User: The target is a DUF433 domain-containing protein from Halobacteriales: MTQIVSTEGTLGGEPRIDGRRIGVLHIAARVIDKGEHPEDVAADYELDLAAVHHALAYYYDHPDEMQEWREKKHQAAQRAHERQLDPEKFRQHA
The starting antibody Fv is: VH: QVQLQQSGPRLVRPSQTLSLTCAISGDSISSEDDSWSWIRQSPSRGLEWLGRTYYFKKWQNDYAVSVKSRITVNPDTSRNQFTLQLNSVTPEDTALYYCARANYYVTSFGKFVFFYWGQGTLVTVSS VL: QSALTQPASVSGSPGQSITISCTGTSSDVRRFDYVNWYQQHPDKAPKVLLYEVSIRLSGVSSRFSGSKSGNTASLTISGLQAEDQADYHCSSYANIRELVFGGGTKLTVL

Predicted complex (target, then binder):
Amino acid sequence: MTQIVSTEGTLGGEPRIDGRRIGVLHIAARVIDKGEHPEDVAADYELDLAAVHHALAYYYDHPDEMQEWREKKHQAAQRAHERQLDPEKFRQHA
Amino acid sequence: QVQLQQSGPRLVRPSQTLSLTCAISGDSISSEDDSWSWIRQSPSRGLEWLGRTYYFKKWQNDYAVSVKSRITVNPDTSRNQFTLQLNSVTPEDTALYYCARANYYVTSFGKFVFFYWGQGTLVTVSS
Amino acid sequence: QSALTQPASVSGSPGQSITISCTGTSSDVRRFDYVNWYQQHPDKAPKVLLYEVSIRLSGVSSRFSGSKSGNTASLTISGLQAEDQADYHCSSYANIRELVFGGGTKLTVL
């Protein structure tokens, strides 16, 4: 049975398909934001179609949580570049 | 802060195995948020993603079709590093080799934005 | 099949805007929602400028912007400066397990 789980240390704790590193927001981005057909997304991720629809149901049931995760992921991506030790990075801010 | 430090021989003879090492500091190779790739660059082909390793319940690998029959990427958790082995090299494998880290948490498609790169190792394959 | 085509070179004068294209030959236009852009100065590793078409990293100048239309993603650099002279690479997924890079574009600032 497909479940949506959150595990500290996996995808930063983001809601995801149990047994996979595929987040609810990964599926929502493709189906809802990009308009891809759920069956195509399921095939690409090697998921049952039911798992894709379960992730979409979770997405719609938790709009505030999904928005918080979108913000967290955006901010984390912004900071990933800053963690690498690279003198050229600091020159770009001068 | 995360650093990727590369090492390995810079000259390899044809038909031998090219072996490179990428040591990770500032984070664990076993982080389930990350994947660890090898990418090479040559004038004729530009940047070329070769393959990766990552941990999710067990160590897993993905390899580019063009090198899949010759490549192995292995983690070494005890030394916090990962390696590239490319078998049966030819002069066509001459390139600047990079290791790189992608973070699954920070991207929607997850596995292929390389925020961290090693310094590069120029490997020449010649007699 | 999964190749990404970039112009080999582009040039511009300081203060101008330039655009670098990244065009696929695949019929799957959705993969072009996941184009990333890297900047590479001589003798340095590439650095991410933009990911997922248009998302700019902190510390990257707002002069860099990205867009896409169909099978083509574009990197635009406005107010061109000497330090923008570099190689620029796009990348996108070929499939869930593989990534491809474009051939790279050398930007010369005249």
Where do they meet?

Model: The heavy loops reach target T10, L11, R21, H26 and the helix around A80. The light chain meets target K34, E36, Y45, E46 and H81. Numbering runs sequentially along each chain, with binder residues marked heavy or light. All structures and binding changes here are computed from modelled interfaces, not measured.

User: Does heavy F115->V improve complementarity at the interface?

Model: No, predicted binding worsens. In CDR-H3, heavy F115 rests against target A80. With valine, the model cannot place the antibody reliably, perhaps because the short side chain no longer reaches the helix. The start remains the template, the best design so far.

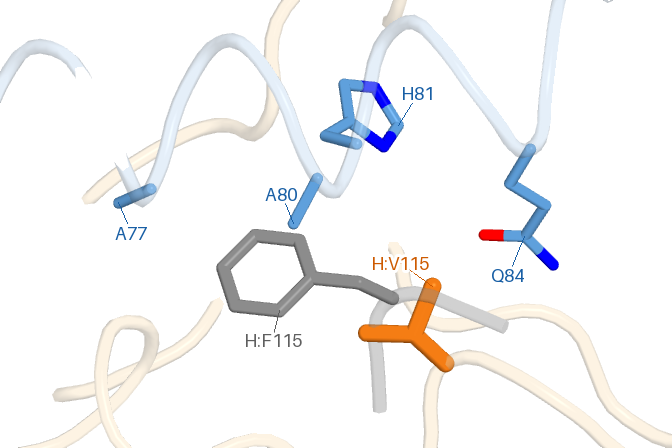
Heavy F115->V is shown near target A80 and H81, with the old side chain gray, the new one orange and target residues blue. Throughout, dashed lines are the polar contacts of just the one model drawn; the description keeps to bonds found in a majority of the models.

User: Should heavy F115->L be avoided?

Model: Yes, predicted binding drops. Leucine is longer than valine, yet the complex is again uncertain. Hydrophobicity alone seems insufficient beside target A80, where a flat ring may fit better.

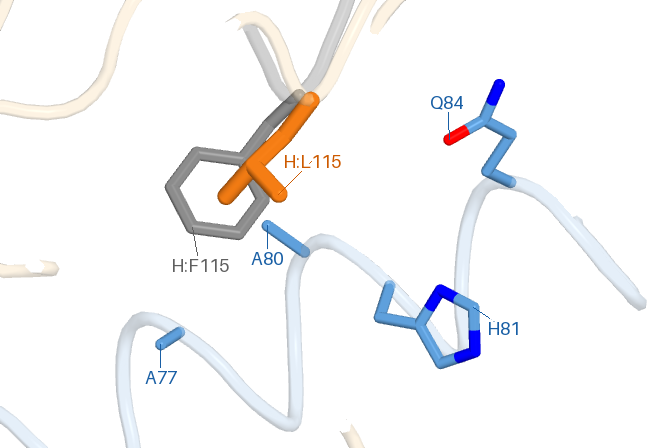
Heavy F115->L is shown with target A77, A80, H81 and Q84.

User: Does heavy N103->F weaken or strengthen the association?

Model: It is predicted to weaken it. This CDR-H3 asparagine has no consistent target partner, and the phenylalanine design gives no dependable structure, so contacts cannot explain the loss.

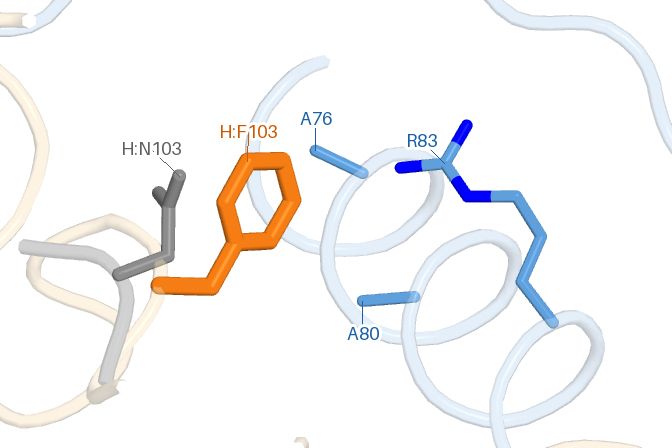
Heavy N103->F is shown with target A76, A80 and R83.

User: Is heavy E32->Q + heavy Y104->V better, worse or a tie?

Model: Worse, by prediction. Heavy E32 in CDR-H1 hydrogen-bonds to target T10 and has a backbone hydrogen bond with target R21, which heavy Y104 in CDR-H3 also touches. The new design's placement is unclear, and neither swap can be blamed alone.

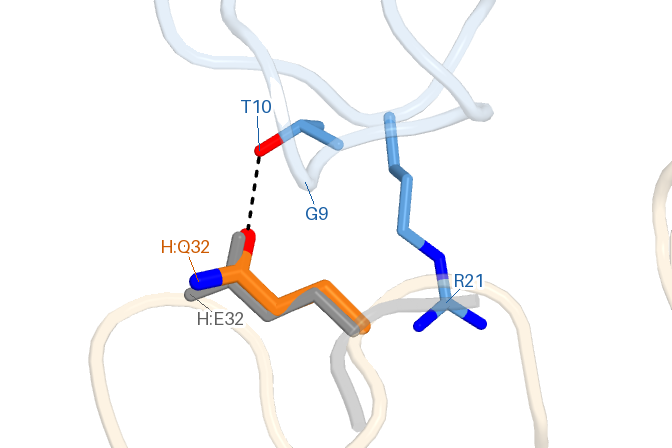
Heavy E32->Q is shown with target G9, T10 and R21.

User: Does heavy G110->P + heavy K111->F improve the fit?

Model: Yes, predicted binding improves. Neither original CDR-H3 residue engages the target steadily. The proline lies against target H26 and Y45 and may also stiffen the loop, while the phenylalanine finds no lasting partner. Their effects are not separated, and both enter the template.

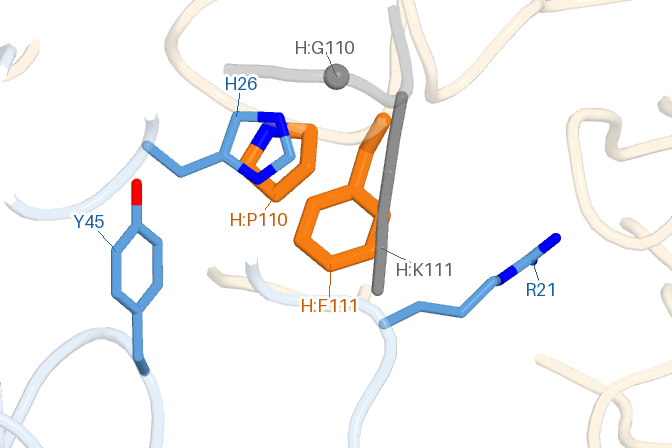
Heavy G110->P + heavy K111->F is shown with target R21, H26 and Y45.

User: Should heavy Y105->F be avoided?

Model: Not necessarily; it is predicted to be about neutral. Without its hydroxyl, this CDR-H3 ring still touches target L11, W69, K73 and A76, trading G12 for K72. The hydroxyl appears dispensable, but the template keeps tyrosine.

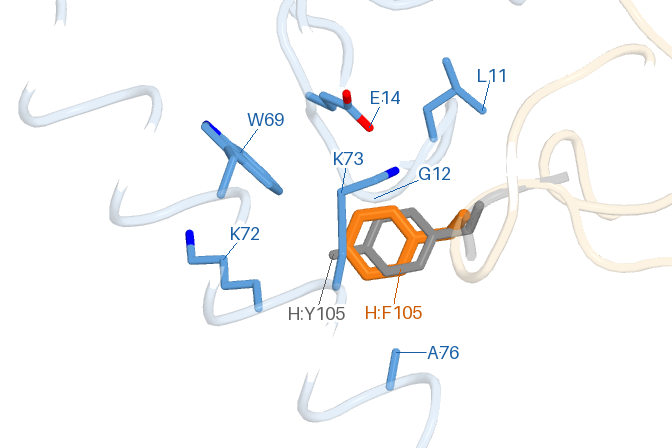
Heavy Y105->F is shown with target L11, W69, K72, K73 and A76.

User: Does heavy Y104->Q weaken or strengthen the association?

Model: Neither, as modelled. Glutamine lies against target R21 as tyrosine does, suggesting that this contact needs no ring. The template stays.

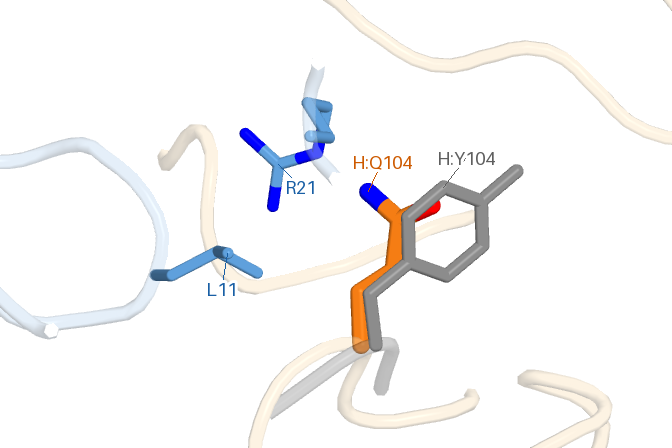
Heavy Y104->Q is shown with target L11 and R21.

User: Tag heavy Y116->M + light R30->Y as better, worse or a tie.

Model: Worse in the prediction. Heavy Y116 in CDR-H3 hydrogen-bonds to the target A80 backbone and touches target R83 and Q84, whereas methionine holds nothing steadily. In CDR-L1, light R30 forms salt bridges with target E36 and D44, while tyrosine offers only a hydrogen bond to the latter. Either loss could matter.

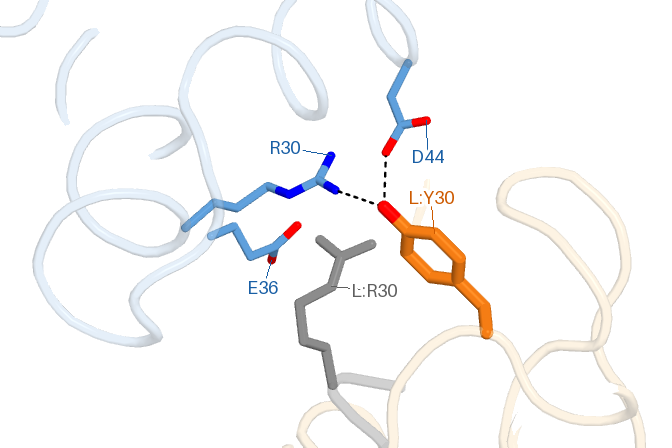
Light R30->Y is shown with target R30, E36 and D44, the old binder overlaid on the new pose.

User: Does heavy P110->I improve complementarity?

Model: No, computed binding worsens. Isoleucine keeps the contact with target Y45 but loses target H26. Proline's ring may set a loop shape that reaches both, and it stays in the template.

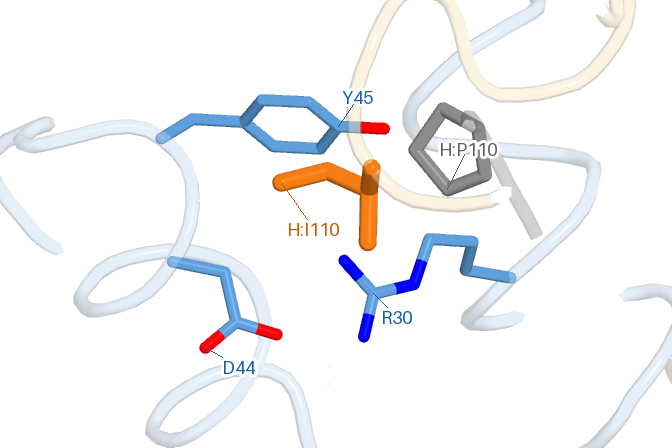
Heavy P110->I is shown with target R30, D44 and Y45, the old binder overlaid on the new pose.

User: Should heavy Y116->D be avoided?

Model: No, it boosts predicted binding. Tyrosine's packing and hydrogen bond give way to a salt bridge with target R83. That arginine plausibly prefers a negative partner, which neither tyrosine nor methionine supplies. Elsewhere, light E52 gains a salt bridge with target K34, and heavy F111 reaches target R21. The aspartate joins the template.

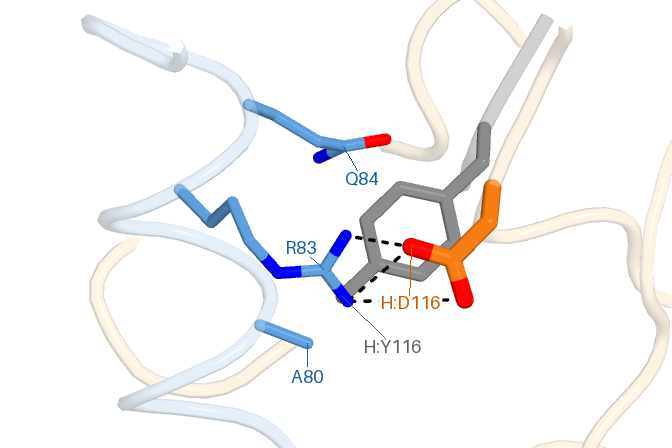
Heavy Y116->D is shown with target A80, R83 and Q84.

User: Does heavy Y105->F + heavy S108->P weaken or strengthen the association?

Model: It weakens it in the model. The phenylalanine adds contacts with target L11, W69 and K72, and the CDR-H3 proline presses on target H26, which serine only grazes. However, heavy E32, Y104 and F111 lose packing against target T10, L11 and R21, respectively. Proline may distort the loop, but it is not tested alone, and the phenylalanine's tie comes from an earlier template.

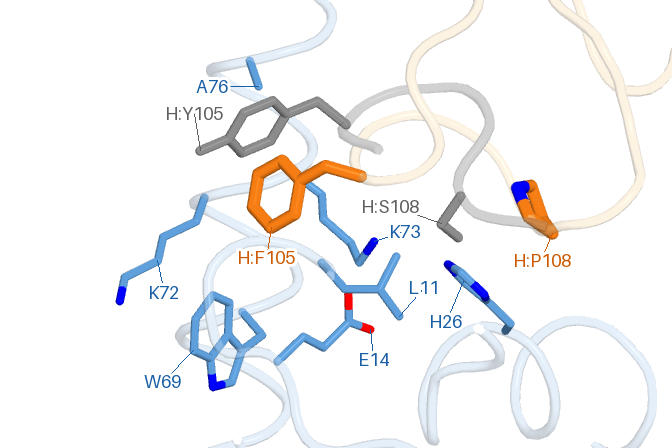
Heavy Y105->F + heavy S108->P is shown with target L11, H26, W69 and K73.

User: Is heavy F115->Y better, worse or a tie?

Model: Worse, as computed. The ring keeps target A80 and H81 but loses Q84, and heavy Y104 and F111 also shed contacts. Together with valine and leucine, this suggests a preference for an aromatic ring without a polar tip.

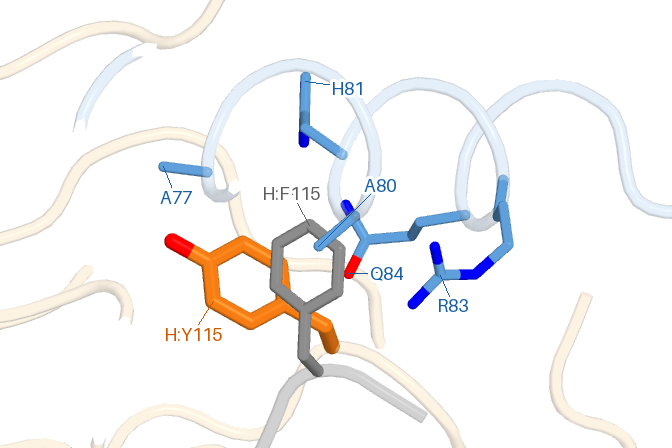
Heavy F115->Y is shown with target A80, H81 and Q84.

User: Does heavy S35->A improve the interface?

Model: Yes, predicted binding improves, and alanine enters the template. Both residues merely brush target R21 from CDR-H1, and the light E52 salt bridge with target K34 disappears. The contacts do not explain why removing this hydroxyl helps.

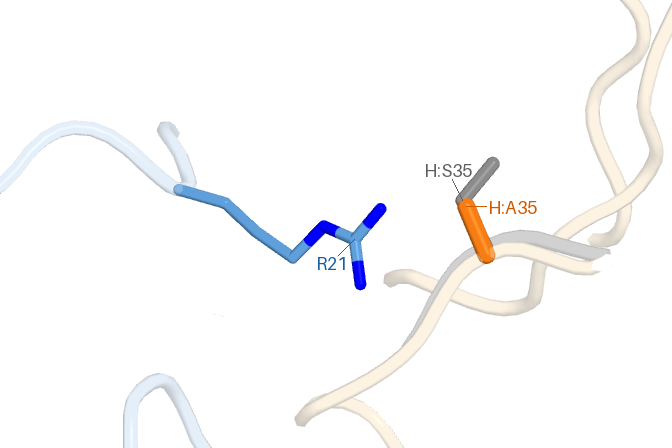
Heavy S35->A is shown with target R21.

User: Should heavy E32->L + heavy Y54->K be avoided?

Model: Yes, predicted binding drops sharply. Leucine touches target G9 and T10 but cannot make glutamate's side-chain hydrogen bond. In CDR-H2, lysine puts a positive charge beside target R21, where a neutral ring sits in the template. Both the lost bond and charge repulsion may contribute.

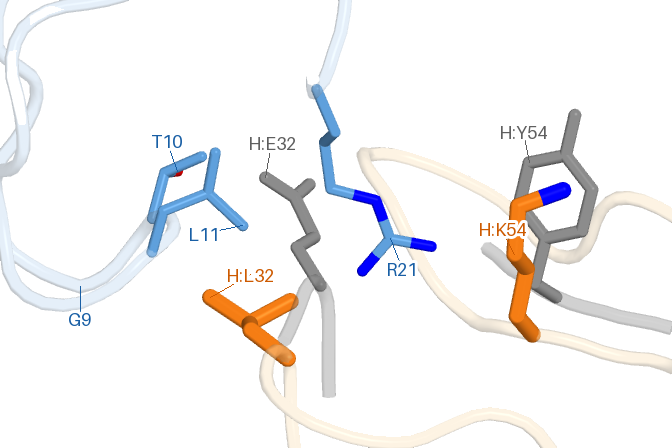
Heavy E32->L + heavy Y54->K is shown with target G9, T10 and R21.

User: Does light Y34->W weaken or strengthen the association?

Model: Neither; predicted binding is about the same. This CDR-L1 tyrosine hydrogen-bonds to target R30 and E36, whereas tryptophan spreads over target A29, R30 and K34. Broader packing may offset the lost bonds. The template keeps tyrosine.

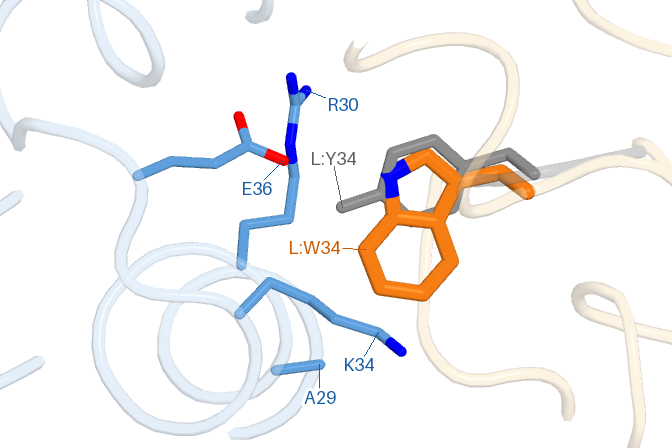
Light Y34->W is shown with target A29, R30, K34 and E36.

User: Which design is best overall?

Model: The one carrying heavy S35->A + heavy G110->P + heavy K111->F + heavy Y116->D: VH: QVQLQQSGPRLVRPSQTLSLTCAISGDSISSEDDAWSWIRQSPSRGLEWLGRTYYFKKWQNDYAVSVKSRITVNPDTSRNQFTLQLNSVTPEDTALYYCARANYYVTSFPFFVFFDWGQGTLVTVSS VL: QSALTQPASVSGSPGQSITISCTGTSSDVRRFDYVNWYQQHPDKAPKVLLYEVSIRLSGVSSRFSGSKSGNTASLTISGLQAEDQADYHCSSYANIRELVFGGGTKLTVL
It is predicted to bind far better than the start, with a confidently modelled interface.

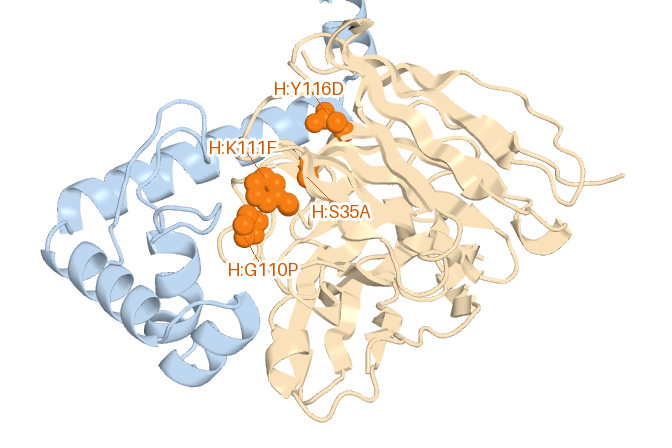
The whole final complex is shown with the target pale blue, the binder pale orange and side chains that differ from the start as orange spheres.

User: What does this target want from a binder?

Model: The predictions favor phenylalanine at heavy 115 against target A80 and H81, aspartate at heavy 116 opposite target R83, and proline at heavy 110 against target H26. Alanine is preferred to serine at heavy 35, while heavy F111 has support only as part of a pair.

Around target T10 and R21, the favored design keeps hydrogen bonds from heavy E32 and rings at heavy Y54 and F56. Light R30 and R97 supply positive charge for target E36, D44 and E46. Glutamine at heavy 104, phenylalanine at heavy 105 and tryptophan at light 34 appear tolerated singly, in the templates tested.

The predictions disfavor valine, leucine or tyrosine at heavy 115, phenylalanine at heavy 103 and isoleucine at heavy 110. Paired swaps also caution, less directly, against proline at heavy 108, removing the charge of light R30 and placing a positive charge beside target R21.